# Minibinder mutations at the surface of an Hpt domain

The target was an Hpt domain-containing protein from Gammaproteobacteria.

Target sequence: MSVIDQEHAISLLGGHEVIYKKILQKFIDSVDAGSYSFTANDVNGDFDAVARIIHSVKGVSENVGAMKVKELAVVLDQQAKDHLTNDIISGIDGYNAAMAEACNEIRQILSL

Starting minibinder: MTREERKAALLAIVEALDDILNELVDKTFPLMPSSVEQAPIVEEIDIAKKARDKAMREIEELDQ

Structure prediction before any mutation:
Amino acid sequence: MSVIDQEHAISLLGGHEVIYKKILQKFIDSVDAGSYSFTANDVNGDFDAVARIIHSVKGVSENVGAMKVKELAVVLDQQAKDHLTNDIISGIDGYNAAMAEACNEIRQILSL
Amino acid sequence: MTREERKAALLAIVEALDDILNELVDKTFPLMPSSVEQAPIVEEIDIAKKARDKAMREIEELDQ
């Protein structure tokens, strides 16, 4: 299974590959800016900010085709709604690994 | 894909396309020196607007 499901993501956009590439570049820029990163300290100190990041990643990951990230974000989002702080913290390493894998493939798609 | 997941993806698409449109209209288009260079930017703007309108219509349908 591909790390990035481009066909799925492009179909959500109505088949517009040029627009998909722009969405991929925006995603990389956001990752580089730290927009989707959080730590255990953030979960304990600013829970609402972490919940907003997780909720945002759920939709954004689907748009780029990062389906493993999306699956983890769905789980994390439910844990945030249920205020399962320790479960979220336990998931951070897996979330970071899936995100790094997705970004690596997206950079290759964009020839970066 | 659940209804909630589809709506979240569509909302994220709208947000991304709004940012892309703002950049194309406000930054990229004004830097083009001639109609030859402007034409592909106008096409990208049109495509992005159509994709955004489609996503908005789908969100409205899910809300019914």

All structures and binding effects described here were computed, and none was measured.

## The binder's first helix

The first candidate, A9L, was predicted to destabilize the complex severely. The binder's Ala9, in helix 1, had rested against the target's Glu62, and with leucine there no reliable binding mode emerged. The helix probably lay too close to the target to admit a larger side chain.

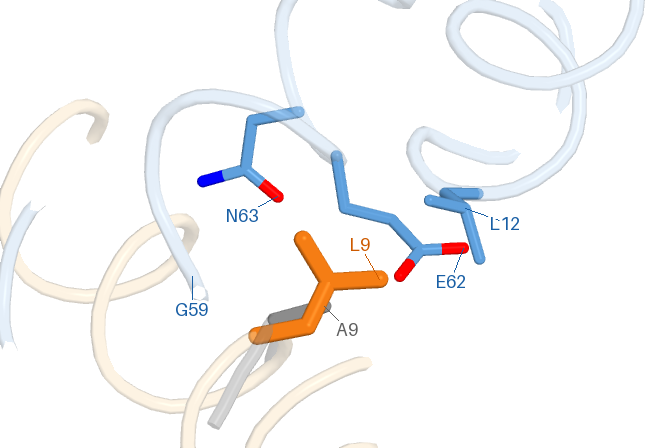
A9L is laid onto the earlier pose near target Leu12, Gly59, Glu62 and Asn63, with the old side chain gray, the new one orange and target residues blue. These views use one predicted model apiece and draw its polar contacts as dashes; some don't hold up in repeat predictions, and the text doesn't count them.

With E4W, the modelled interaction became much weaker. The binder's Glu4 had formed salt bridges with target Lys58 and Lys81, and the mutant could not be placed with confidence. A bulky, neutral indole was presumably a poor substitute for a carboxylate between lysines.

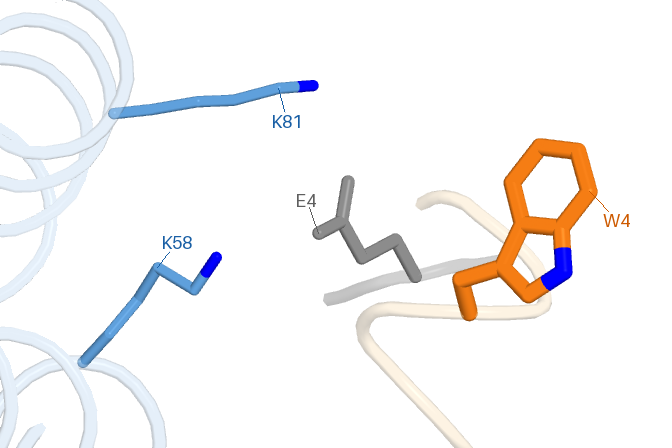
E4W is shown with target Lys58 and Lys81.

A16D was predicted to destabilize the complex. The aspartate still touched target Ile23 and Lys26, as the alanine had, but the binder's Ala12 lost contact with target Val60. Placing a charge against nonpolar Ile23 may have been costly, and aspartate also favors a helix less than alanine does.

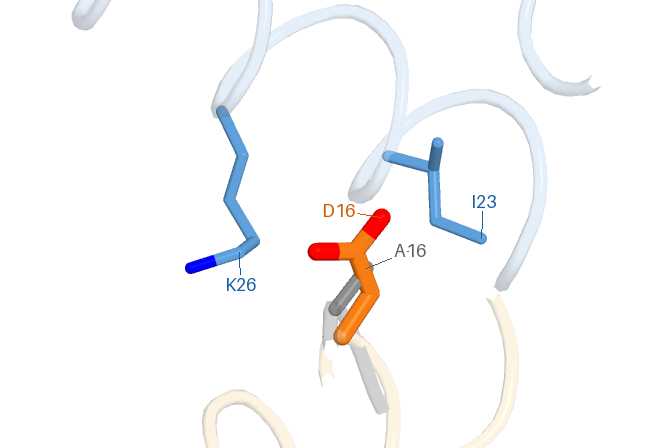
A16D is shown beside target Ile23 and Lys26.

L24F weakened the modelled interaction greatly. Further along helix 1, the binder's Leu24 had only grazed target Lys22, yet phenylalanine left the pose uncertain. So marginal a contact did not explain the size of the effect.

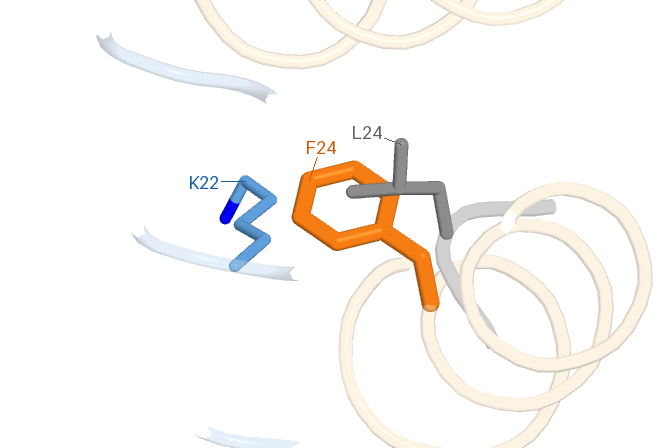
L24F is shown near target Lys22.

E4D was predicted to stabilize the complex, and this candidate became the working design. The shorter aspartate made no persistent target contact, giving up the salt bridges to Lys58 and Lys81 along with an approach to the like-charged Asp77. Relief of that repulsion might have helped, but the contacts offered no clear explanation.

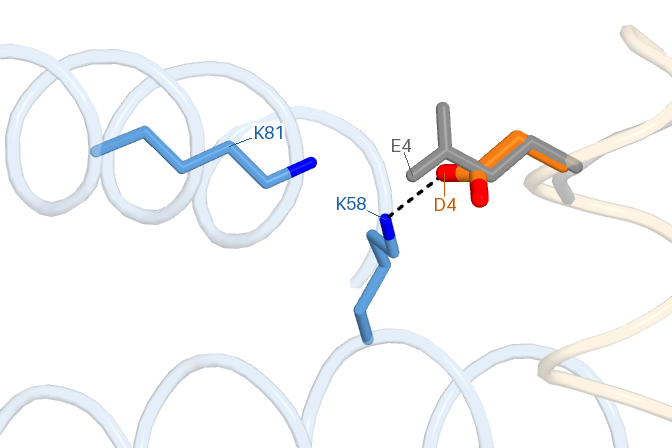
E4D is shown with target Lys58 and Lys81.

## Both helices and the target's nonpolar patch

For A9L/L17F/L24M/A48K, the modelled interaction was far weaker than for the working design, and no dependable pose was found. Apart from Ala9, the replaced binder residues had been peripheral: Leu17 brushed target Ile19 and Ile23, Leu24 brushed Lys22, and Ala48 in helix 2 brushed Ile19. A9L had been damaging alone and could have sufficed here, so little could be learned about the others.

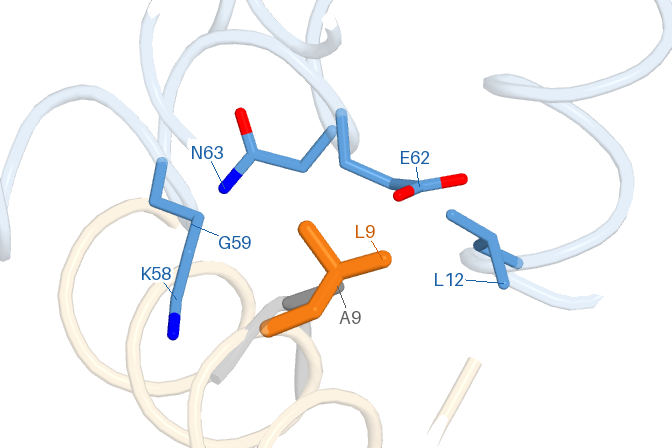
A9L from this candidate is laid onto the earlier pose, among target Leu12, Lys58, Gly59, Glu62 and Asn63.

Shortening an acidic side chain in helix 2, through E44D, was predicted to destabilize the complex. The binder's Glu44 had both paired with target Lys22 and leaned on Val18, whereas aspartate kept only the salt bridge. Glutamate's extra methylene therefore seemed to supply useful nonpolar contact.

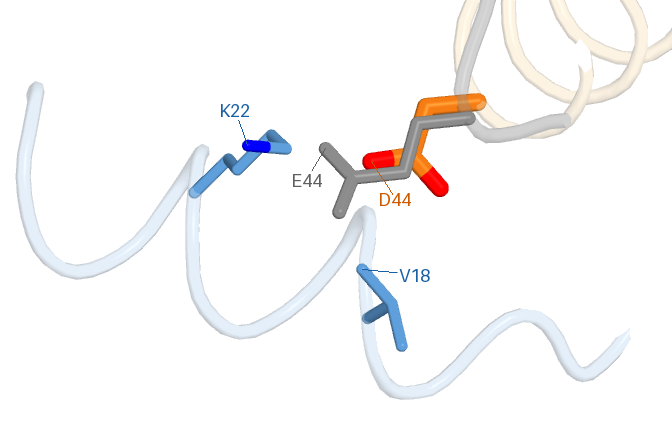
E44D is shown beside target Val18 and Lys22.

The mutation E5Q made the modelled interaction much weaker. Near the start of helix 1, the binder's Glu5 had lain against target Lys70 and Val74 and formed a salt bridge with that lysine. Glutamine, similar in size but neutral, gave no trustworthy pose, which suggested that the charge itself mattered.

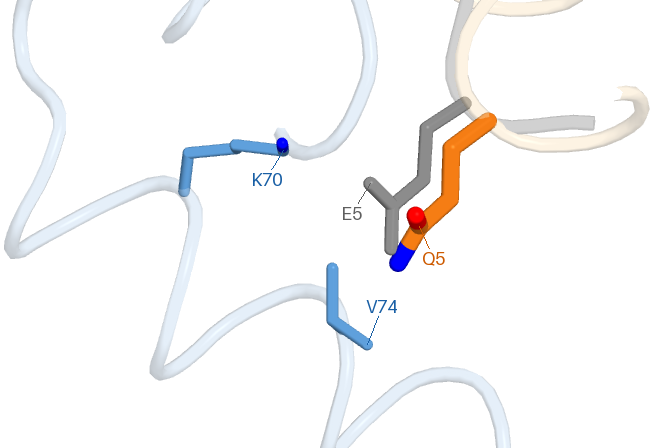
E5Q is shown with target Lys70 and Val74.

A large predicted destabilization followed from A12G. The methyl group of the binder's Ala12 had sat against target Gly59 and Val60, and without it the binder had no well-defined placement. It probably filled the shallow space over the target's glycine, although the added flexibility of helix 1 could also have contributed.

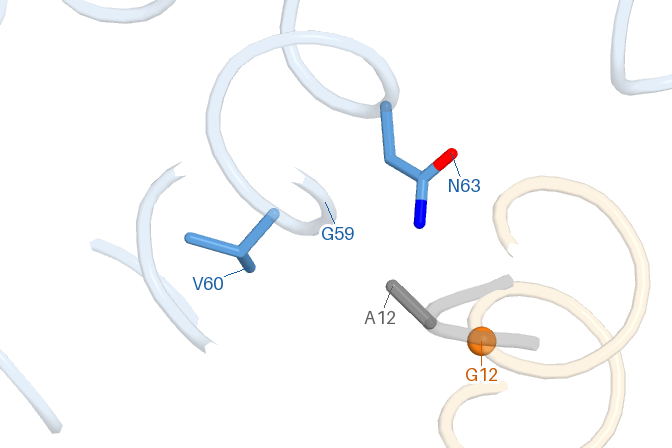
A12G is shown facing target Gly59, Val60 and Asn63.

A51L was predicted to stabilize the complex greatly and was carried forward with E4D. From helix 2, alanine had scarcely reached target Leu13 and His16, whereas leucine settled against both and against Ile19, apparently covering an underused nonpolar patch.

Other contacts shifted as well. The binder's Asp4 gained a salt bridge to target Lys81, while its Ile13 and Glu44 came against target Ile23 and Lys22, respectively. In exchange, binder Ile13 left target Leu12, binder Ala16 drew back from target Ile23, and binder Ile47 left target Ile19.

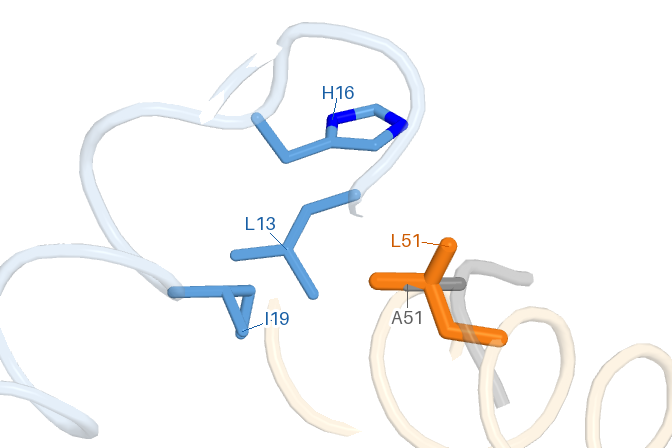
A51L is shown with target Leu13, His16 and Ile19.

The combination E5A/A9K/I20M/L51R made the modelled interaction far weaker. The binder adopted a different pose, in which none of the new residues held a lasting target contact. Previously, its Glu5 had paired with target Lys70, Ala9 had touched Glu62 and hydrogen-bonded through its backbone to Asn63, Ile20 had lain against Lys22 and Lys26, and Leu51 had covered the nonpolar patch. Removing an acid, crowding a tight site and introducing charge at the patch were all plausible causes, but could not be separated.

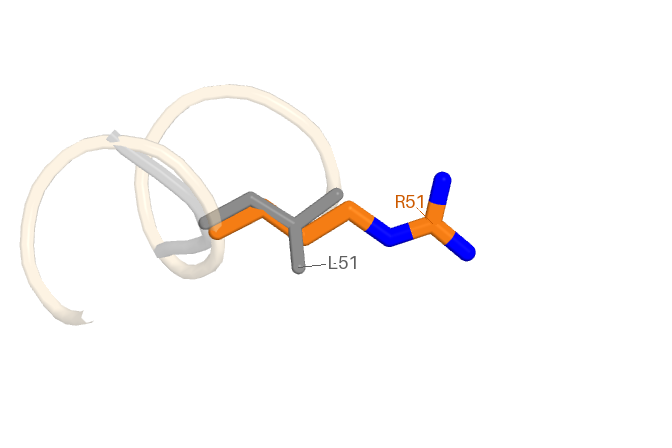
L51R is shown with the old binder laid onto the new pose, where no target residue is close enough to be drawn.

## The charged rim and neighboring positions

The reversion D4E left the modelled interaction essentially unchanged, and the working design kept aspartate. In this background, either acid formed salt bridges with target Lys58 and Lys81 while lying near Asp77, and the binder's Ile20 gained a contact with target Ile23 to no evident effect. The earlier advantage of aspartate thus appeared to depend on context.

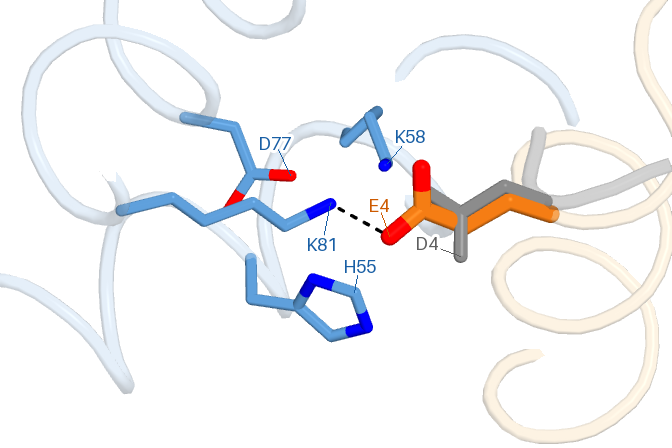
D4E is shown among target His55, Lys58, Asp77 and Lys81.

L17W was predicted to destabilize the complex markedly. The binder's Leu17 had only skimmed target Ile19, and tryptophan made no stable target contact in what became a different pose. The large ring may have disturbed the fit between the binder's own helices, though the interface contacts could not establish this.

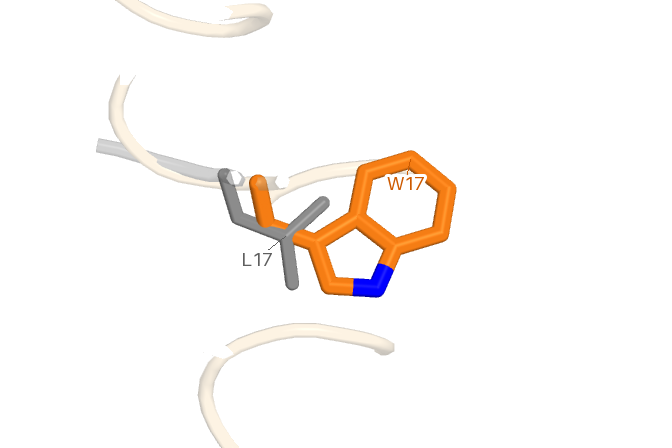
L17W is shown with the old binder laid onto the new pose, with no target residue near enough to draw.

With D4W, the modelled interaction weakened sharply. Tryptophan lay against target His55 but forfeited the salt bridges to Lys58 and Lys81, and the neighboring binder Glu5 lost touch with target Val74. Together with E4W, this suggested that the site suited an acid much better than a large aromatic group.

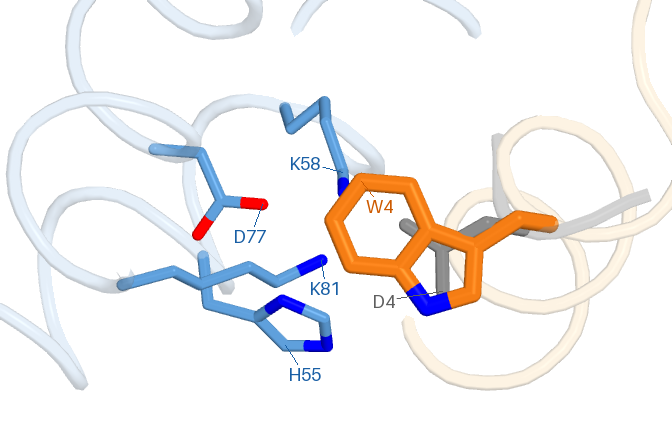
D4W is shown among target His55, Lys58, Asp77 and Lys81.

I13L/E44R/A48F/L51E was predicted to destabilize the complex heavily, leaving no credible pose. The binder's Ile13 had contacted target Leu13, Ile23 and Asn63, while Ala48 had barely reached Ile19. Arginine at position 44 replaced the partner of target Lys22 with a like charge, and glutamate at 51 put an acid where leucine had covered the nonpolar patch. Those two mutations were the likeliest causes on chemical grounds, but neither was tested alone.

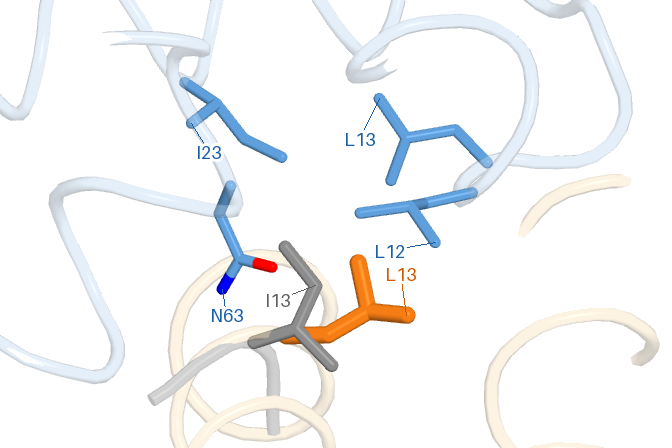
I13L is shown with target Leu12, Leu13, Ile23 and Asn63.

The modelled interaction grew stronger with L11E/I13L/A16L/E23D, which became the working design. The binder's new Leu16 rested on target Ile23, which alanine had only brushed, and its Ile20 also reached that residue. Binder Leu13 kept the contacts with target Leu13 and Asn63 but not Ile23. At positions previously out of steady contact, binder Asp23 formed a salt bridge with target Lys26 and binder Glu11 grazed His55.

Meanwhile, the binder's Asp19 lost its salt bridge to Lys26, and its Glu44 no longer pressed against Lys22. Leucine at position 16 plausibly suited the nonpolar surface better than aspartate had, but the gain could be assigned only to the whole set.

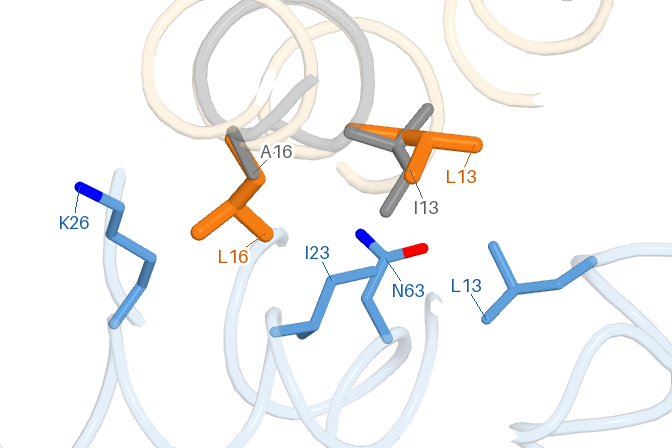
I13L and A16L are shown with target Leu13, Ile23, Lys26 and Asn63.

F29K was predicted neither to stabilize nor to destabilize the complex appreciably, and was not retained. Neither side chain at this helix 1 position held a target contact, which probably explained the tolerance. The binder's Lys27 moved near the like-charged target Lys22 without apparent cost.

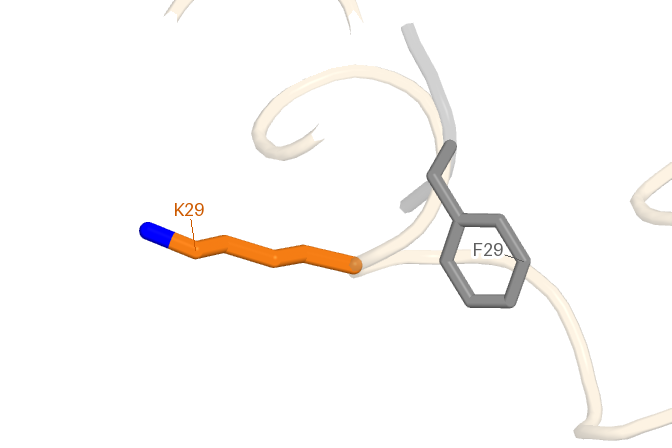
F29K is shown with the old binder laid onto the new pose and no target residue within drawing range.

For M1D/E5L/A9D/A12L, the modelled interaction became far weaker. Aspartate at the binder's N-terminus lost Met1's contact with target Glu62, and binder Leu5 lay against Lys58 instead of Lys70 and Val74. Binder Asp9 kept the backbone hydrogen bond to Asn63 and took over the salt bridge to Lys70, but sat beside the negative Glu62. Binder Leu12 touched Gly59 but no longer Val60, while Ile47 regained target Ile19. Repulsion and crowding probably outweighed the new contacts, although no single mutation could be blamed.

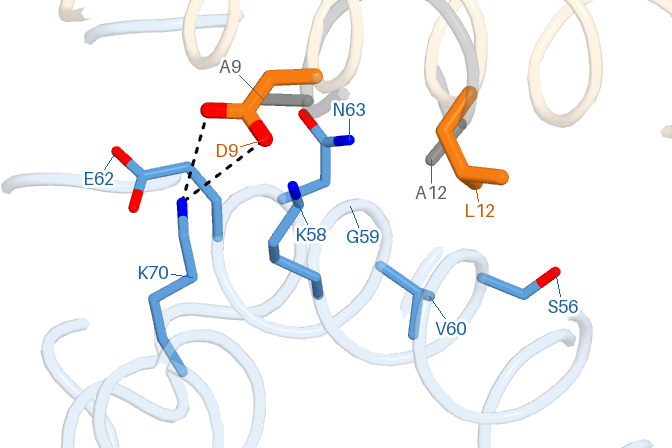
A9D and A12L are shown with target Lys58, Gly59, Val60, Glu62, Asn63 and Lys70.

## What the target wants from a binder

The best design overall carried E4D/L11E/I13L/A16L/E23D/A51L. Its interface was modelled with confidence, and its predicted interaction was much stronger than that of the starting design.

Final sequence: MTRDERKAALEALVELLDDILNDLVDKTFPLMPSSVEQAPIVEEIDIAKKLRDKAMREIEELDQ

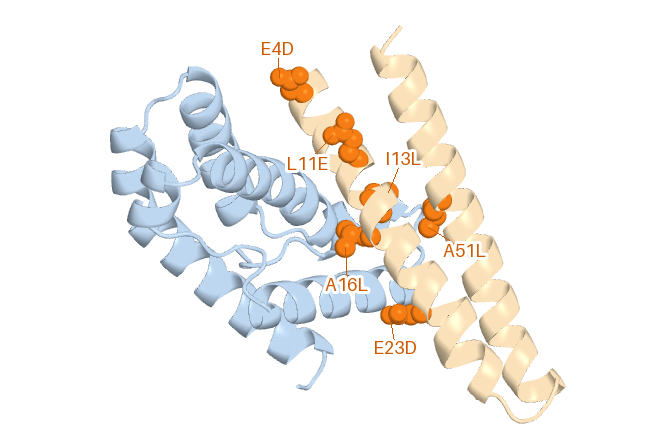
The final complex is shown with the target pale blue, the binder pale orange and the side chains that differ from the start as orange spheres.

The predictions favored aliphatic side chains over the target's nonpolar surface. The clearest case was leucine at binder position 51, against target Leu13, His16 and Ile19. Binder Leu13, Leu16, Ile20 and Ile47 extended this cover, although their individual contributions were not established. Where helix 1 passed close to target Gly59, Val60 and Glu62, alanine was favored at binder positions 9 and 12.

Around this core, the predictions favored acids facing the target's lysines: glutamate at binder position 5 for Lys70, either acid at 4 for Lys81, and glutamate at 44, long enough to reach Val18 as well as Lys22. Binder Asp23 paired with Lys26, but was tested only in combination.

The predictions argued against large aromatic residues at binder positions 4, 17 and 24, leucine at 9, glycine at 12, aspartate at 16 and loss of the charge at 5. Charged residues at 51 also appeared unfavorable, though they were seen only alongside other mutations.